Reading a nanobody interface on SecB

The surface covered by this nanobody is a stretch of beta strands and neighbouring loops on SecB, a protein-export chaperone from Haemophilus influenzae.

Target sequence: MSEQKQDVAATEEQQPVLQIQRIYVKDVSFEAPNLPHIFQQEWKPKLGFDLSTETTQVGDDLYEVVLNISVETTLEDSGDVAFICEVKQAGVFTISGLEDVQMAHCLTSQCPNMLFPYARELVSNLVNRGTFPALNLSPVNFDALFVEYMNRQQAENAEEKSEEEQTKH

Starting nanobody: EVQLVESGGGLVQPGGSLRLSCAASGFTFGNYIMSWVRQAPGKGLEWIGRISPGGRLDYNPSLQSLVTISRDNSKNTLYLQMNSLRAEDTATYYCARGGFSIENLRYWGQGTTVTVSS

Predicted structure:
Amino acid sequence: MSEQKQDVAATEEQQPVLQIQRIYVKDVSFEAPNLPHIFQQEWKPKLGFDLSTETTQVGDDLYEVVLNISVETTLEDSGDVAFICEVKQAGVFTISGLEDVQMAHCLTSQCPNMLFPYARELVSNLVNRGTFPALNLSPVNFDALFVEYMNRQQAENAEEKSEEEQTKH
Amino acid sequence: EVQLVESGGGLVQPGGSLRLSCAASGFTFGNYIMSWVRQAPGKGLEWIGRISPGGRLDYNPSLQSLVTISRDNSKNTLYLQMNSLRAEDTATYYCARGGFSIENLRYWGQGTTVTVSS
Repeated sequence: MSEQKQDVAATEEQQPVLQIQRIYVKDVSFEAPNLPHIFQQEWKPKLGFDLSTETTQVGDDLYEVVLNISVETTLEDSGDVAFICEVKQAGVFTISGLEDVQMAHCLTSQCPNMLFPYARELVSNLVNRGTFPALNLSPVNFDALFVEYMNRQQAENAEEKSEEEQTKH
Repeated sequence: EVQLVESGGGLVQPGGSLRLSCAASGFTFGNYIMSWVRQAPGKGLEWIGRISPGGRLDYNPSLQSLVTISRDNSKNTLYLQMNSLRAEDTATYYCARGGFSIENLRYWGQGTTVTVSS
């Protein structure tokens, strides 16, 4: 804490820590069920994309964060599947010195944001192995996902509190 | 034309089990990701999970302990097994082609209604 009195001097003894311990792939899948016949069709791709995260405390101040990315590419004219690509990109992080909201932001935004470039590169490589045109996933706004997570938590906490009040009698 | 027809809904007691089916036609079923989605009365759509052509599964984490998705590509049929049903599982259940976001699911069935009540 600086000598100025405009912020949270009382928290200076706990320094926030966010440190990458390991980054690794937990699971990978590439399915191209219409090979080789799909190569005869004009490449007019329609992309389906899904992203989620999973967090597990694996020790004192140690968290595994898993970024799940799934992609389905279909061809516009036929509706046939070109490929389905799925990756579970993970990391173990040391995280300490954070309050609950800060921890939630770290686990749902900062950690996934650190994992995303690895997952993007893996997806691009798998698609290339199928000899399909390059797929470069667009950047993801993980802060927006954090806001959505916080809004769900607020709704779930309110619902849970209401149920407890109903059952007191 | 793509058609998806759900069946197997009905009234079930809390704690009971139910298996829903979705008959698919008009496309090569075995080549697509398939999803289950539900909508409770007065609520929005809730994604349940999906299954890839090769059988890889992904579930909504809040429902994972209650449901099992499977497919039989030789019968063009998608299944949803539900166990330990609760009143809050009362909903209309839909089969859809695709697997990623509800907004991108273009082909839907009419739905089958499950009511969990004593």

All structures and binding outcomes here come from computation, and none has been measured. Numbering runs sequentially along each chain and follows no antibody scheme. Substitutions are always in the binder, and each variant is compared with the parent sequence, meaning the best design so far.

What does S52K, a lysine in CDR2, do for the starting design?

Prediction: The two rank equally poorly. Neither settles into a reliable position on SecB, so there are no contacts to compare, and Ser52 stays.

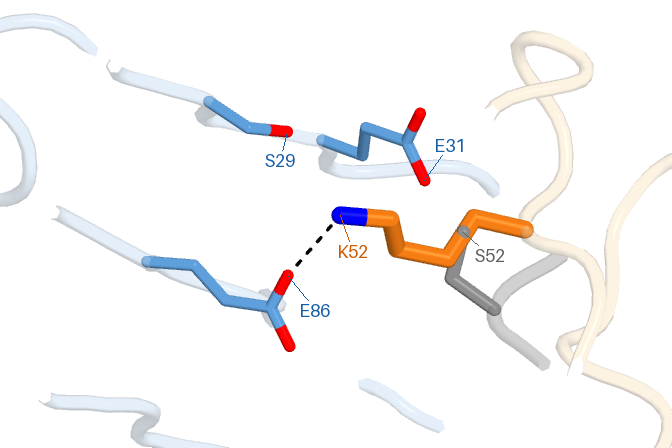
S52K beside target Ser29, Glu31 and Glu86, with the old side chain gray, the new one orange and target residues blue. Dashes in these pictures mark polar contacts in a single prediction; a bond that most other predictions lack is treated as absent in the text.

What about S52T, together with F100V in CDR3?

Prediction: This variant ranks higher and becomes the parent sequence. The binder now has a defined placement, in which its Thr52 hydrogen-bonds to target Glu31 and its Val100 rests against target Gly48, Phe49 and Glu72. Compact, branched side chains may suit these strands, although the credit cannot be divided between the two.

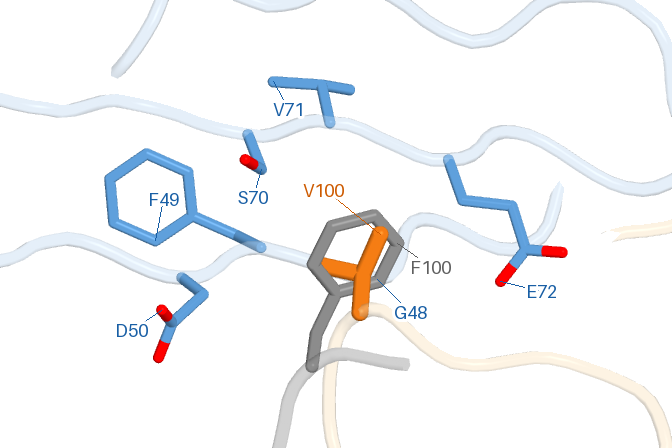
F100V among target Gly48, Phe49, Asp50 and Glu72.

How does the binder respond to N31D in CDR1 and R56K in CDR2?

Prediction: It ranks far lower and loses its defined placement. In the parent, Asn31 touches target Pro33 and hydrogen-bonds to Asn34, while binder Arg56 forms salt bridges with target Asp27 and Glu86 and a hydrogen bond with Ser29. Lysine keeps the charge but may not span so many partners, and aspartate brings negative charge to an acidic surface.

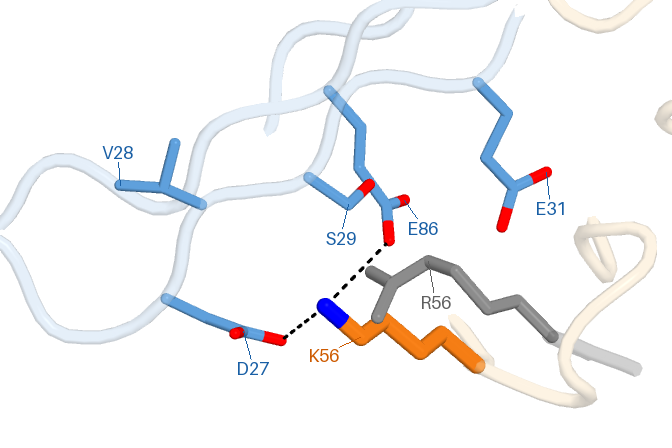
R56K near target Asp27, Ser29 and Glu86.

What follows from pairing N31Y with R50A in CDR2?

Prediction: A much weaker binder is expected, with no dependable pose. Alanine cannot replace the salt bridge from Arg50 to target Glu86, and tyrosine may fit poorly where Asn31 meets the target loop. Either could be responsible.

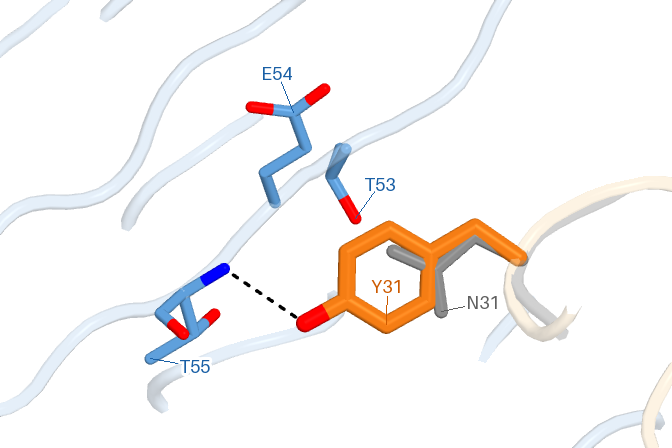
N31Y, with the old binder overlaid on the new pose, near target Thr53, Glu54 and Thr55.

How do D58N in CDR2 and L105M in CDR3 fare?

Prediction: The variant is superior by the score, and both substitutions carry forward. Asp58 sits near target Asp50, a like charge, whereas neutral Asn58 lightly brushes target Ser70 and Glu86. Binder Thr52 also gains contact with target Ile84. Relief of repulsion is a plausible explanation, since neither side chain at 105 steadily touches SecB, but the two substitutions are not tested separately.

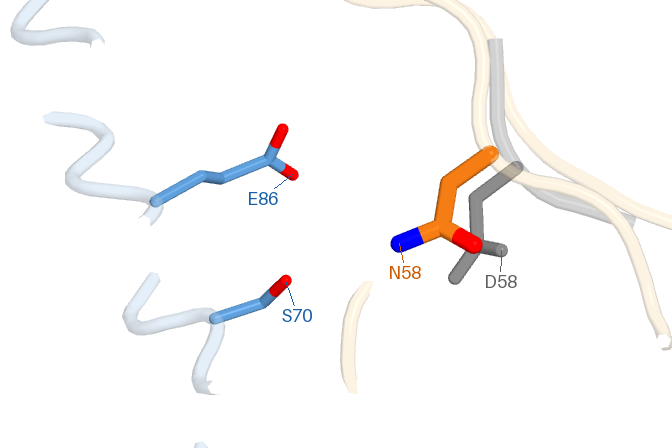
D58N beside target Ser70 and Glu86.

Does combining G54R in CDR2 with N104S in CDR3 change the ranking?

Prediction: It stays about level, and the parent is kept. Arg54 preserves the backbone hydrogen bond to target Glu31 and also leans against that residue. Ser104 only grazes target Gly48 and Glu72, giving up asparagine's contact with target Lys46 and its hydrogen bond to the Leu47 backbone. These gains and losses may cancel, or may all be minor.

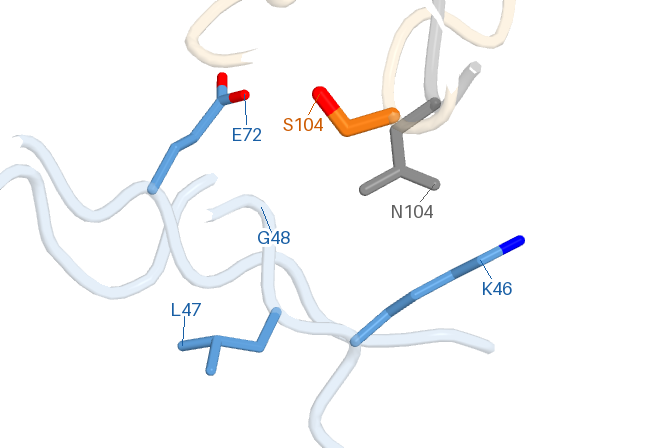
N104S near target Lys46, Leu47, Gly48 and Glu72.

What happens with I33N in CDR1 and P53I in CDR2?

Prediction: The variant ranks far lower, and its position becomes uncertain. In the parent, Ile33 lies against target Glu72 and Ile84, and binder Pro53 against target Pro33 and Ile84. Making one polar and reshaping the other plausibly disrupts a small hydrophobic cluster.

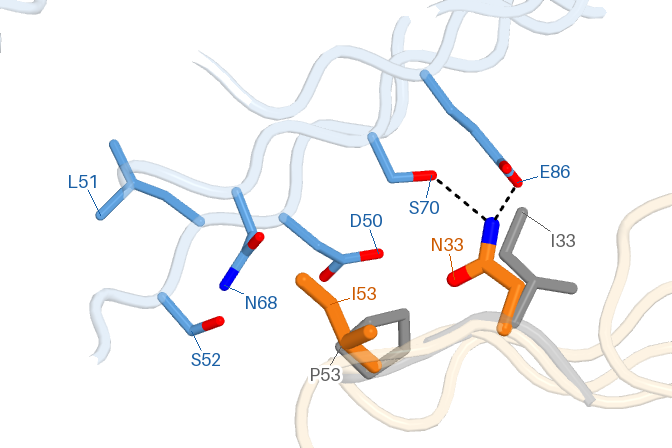
P53I and I33N, with the old binder overlaid on the new pose, near target Asp50, Ser70 and Glu86.

And if P53I comes with N31D instead?

Prediction: This one is probably inferior by the score, though it holds a pose. Asp31 loses the hydrogen bond to target Asn34, and binder Ile53 reaches target Pro33 but not Ile84. The milder result suggests that I33N contributes to the previous collapse, and that R56K matters in the earlier pairing with N31D.

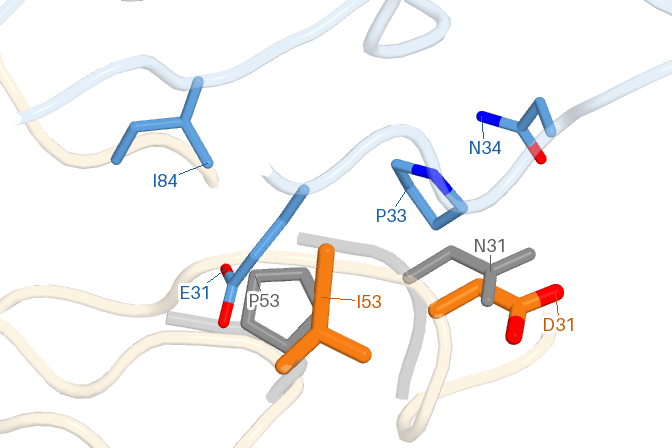
P53I and N31D beside target Pro33, Asn34 and Ile84.

What does N31L do on its own?

Prediction: The ranking hardly moves, so Asn31 remains. Leucine trades the hydrogen bond for close contact with target Pro33 and Asn34, while binder Tyr32 shifts its hydrogen bond from target Asp80 to the Gly79 backbone. The asparagine's bond therefore looks replaceable.

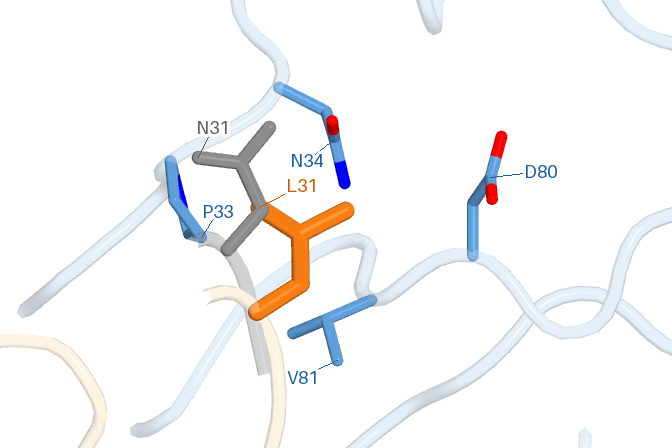
N31L near target Pro33, Asn34, Asp80 and Val81.

How does G98H in CDR3 compare with the parent?

Prediction: It is far inferior by the score and has no reliable placement. Gly98 makes only glancing contact with target Glu72, so lost contacts do not explain this. The loop may need glycine's small size or backbone freedom.

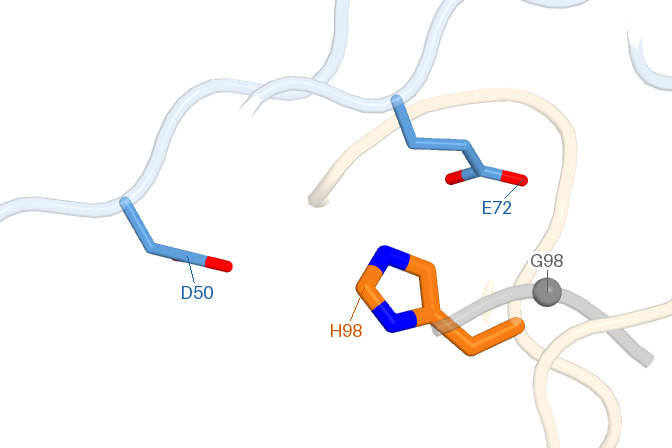
G98H beside target Asp50 and Glu72.

What is the effect of R50Q alone?

Prediction: Binding is expected to be much weaker, and the defined pose disappears. Arg50 hydrogen-bonds to target Ser70 and forms a salt bridge with Glu86. Glutamine can make hydrogen bonds too, so the missing charge or reach is the probable cause.

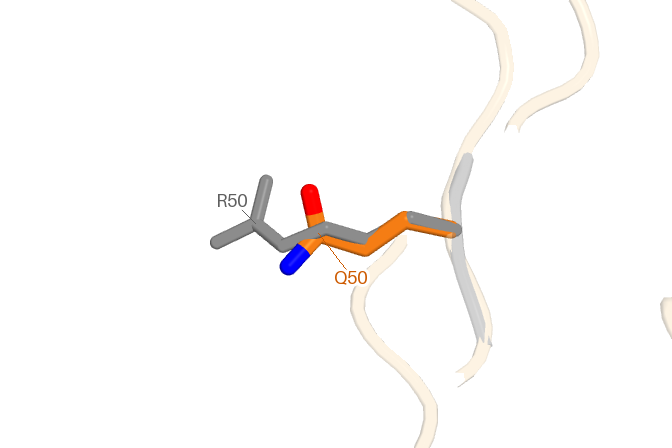
R50Q, with the old binder overlaid on the new pose and no target residue close enough to draw.

How does N31D fare alongside V100F?

Prediction: The pair ranks far lower, with no settled position on SecB. In the parent, Asn31 hydrogen-bonds to target Asn34, and binder Val100 nestles among target Gly48, Phe49, Asp50, Ser70 and Glu72. A phenyl ring may be too bulky there. Asp31 keeps a pose in one other variant, whereas no design with Phe100 has one, though the ring's effect is not isolated.

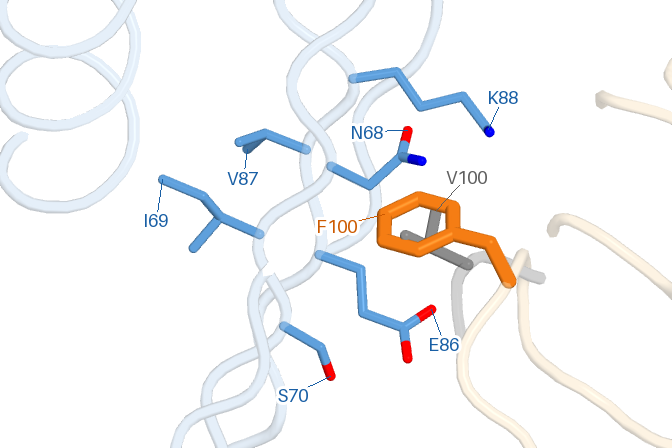
V100F, with the old binder overlaid on the new pose, near target Asn68, Ser70 and Glu86.

Where does I33V, with R97S in CDR3, land?

Prediction: It ranks about level with the parent and is not adopted. Val33 keeps contact with target Ile84 while letting go of Glu72. Binder Arg97 only skims target Gly79, so serine seems to have little to lose. A smaller hydrophobic residue appears adequate at 33.

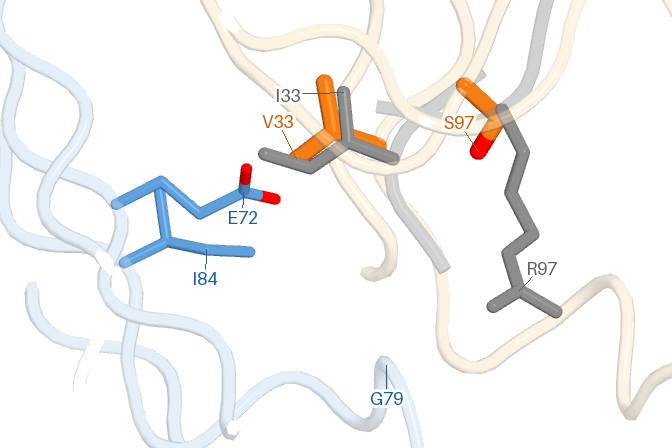
I33V and R97S near target Glu72, Gly79 and Ile84.

What if CDR1 takes both Y32Q and I33Y?

Prediction: The variant ranks lower. Tyr33 retains the contacts with target Glu72 and Ile84 and adds a hydrogen bond to Glu86, but binder Gln32 loses the bond to target Asp80. Binder Val100 also parts from target Phe49 and Asp50. The cost could come from removing one ring or from accommodating the other.

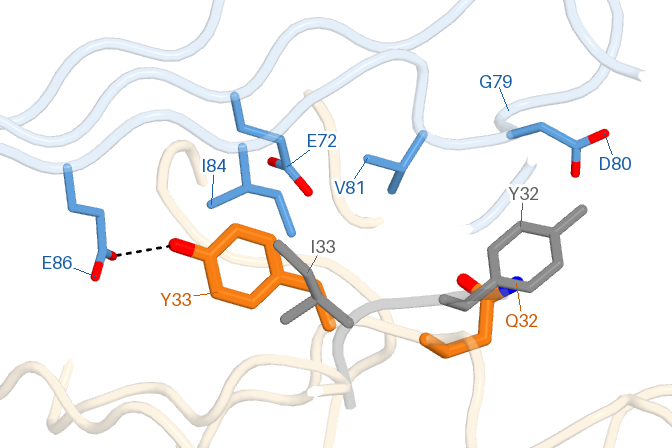
I33Y and Y32Q among target Glu72, Asp80, Ile84 and Glu86.

What does R50N do to the ranking?

Prediction: This variant is far inferior by the score and lacks a dependable pose. Short, neutral asparagine cannot reproduce the salt bridge to target Glu86 and may not reach target Ser70. Together with the glutamine result, this points to a need for a long, positive side chain at binder position 50.

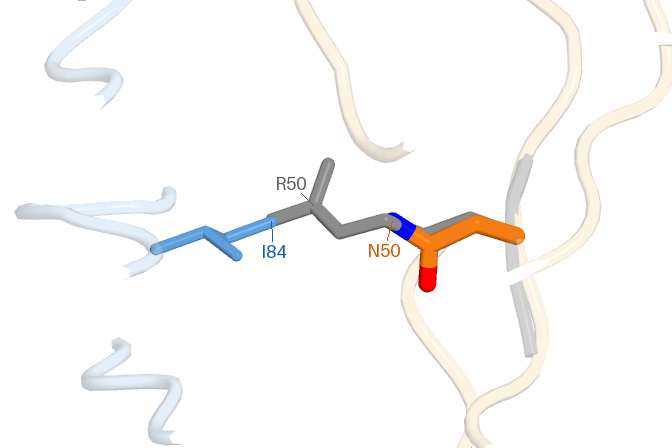
R50N, with the old binder overlaid on the new pose, near target Ile84.

How does the binder respond to R106D in CDR3?

Prediction: A much stronger binder is expected, and it becomes the parent sequence. Arg106 lies close to target Lys46, another positive charge. Asp106 makes no lasting contact with SecB, so the gain plausibly comes from removing repulsion. Elsewhere, binder Tyr32 gains a hydrogen bond to the target Gly79 backbone, while binder Asn104 lets go of target Lys46 and Leu47, and binder Thr52 of target Ile84.

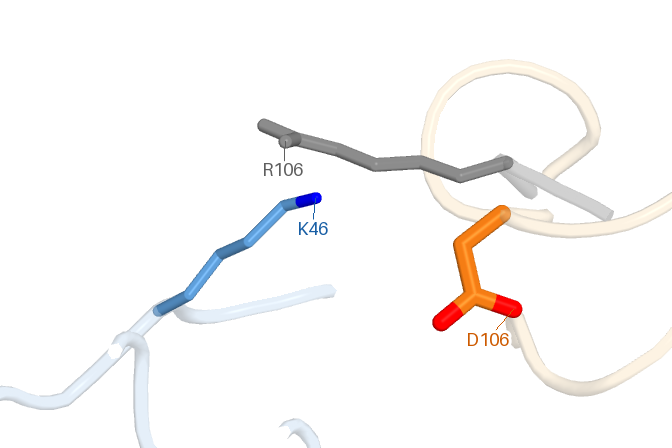
R106D near target Lys46.

What comes of combining N31R with R56L?

Prediction: The variant ranks far lower. Arg31 keeps asparagine's contacts with target Pro33 and Asn34. Binder Leu56 merely rests against target Glu86, giving up both salt bridges and the hydrogen bond to target Ser29, and binder Arg50 loses a salt bridge to target Asp50. The broken charge network is the likely cause, although a cost from N31R cannot be excluded.

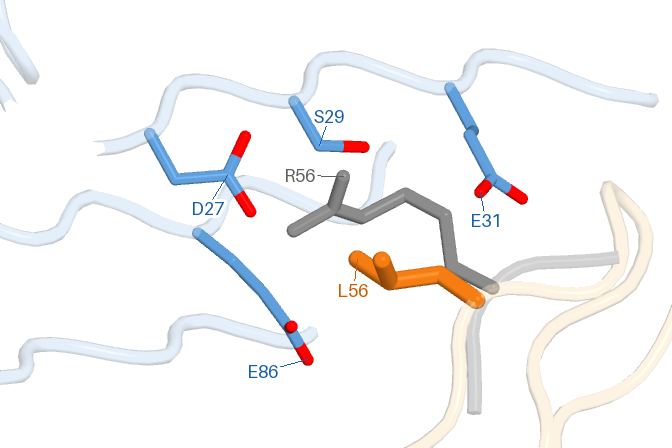
R56L near target Asp27, Ser29, Glu31 and Glu86.

The best design overall carries S52T, D58N, F100V, L105M and R106D. It ranks far higher than the start, and its interface is predicted with confidence.

Final nanobody: EVQLVESGGGLVQPGGSLRLSCAASGFTFGNYIMSWVRQAPGKGLEWIGRITPGGRLNYNPSLQSLVTISRDNSKNTLYLQMNSLRAEDTATYYCARGGVSIENMDYWGQGTTVTVSS

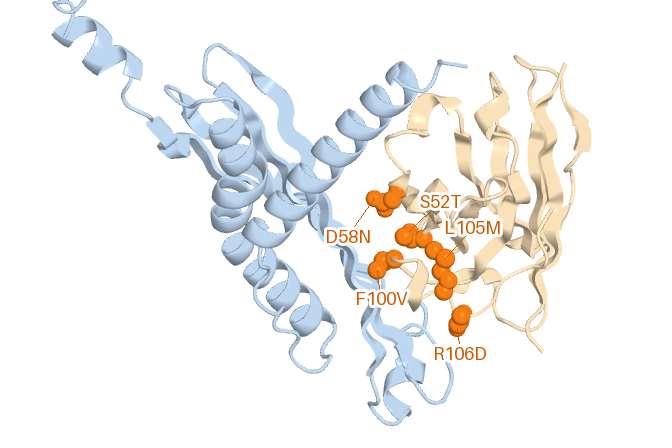
The whole final complex, with the target pale blue, the binder pale orange and the side chains that differ from the start as orange spheres.

On this largely acidic face of SecB, the predictions favor arginine at binder positions 50 and 56, the first pairing with target Asp50 and Glu86 and the second with target Asp27 and Glu86. Every variant that replaces either ranks far lower. Charge appears to need matching locally, with neutral asparagine at binder position 58 near the target's acids, and aspartate at 106, where arginine lies close to target Lys46.

Around these charges, the predictions favor compact binder side chains: valine at 100 against the strands, isoleucine or valine at 33 and proline at 53 against target Ile84, threonine at 52 bonding to target Glu31, and glycine at 98. Binder Tyr32 holds the target loop from Gly79 to Val81, while binder position 31 accepts asparagine or leucine. They argue against losing either CDR2 arginine, adding bulk at 98 or 100, and placing like charges next to each other across the interface.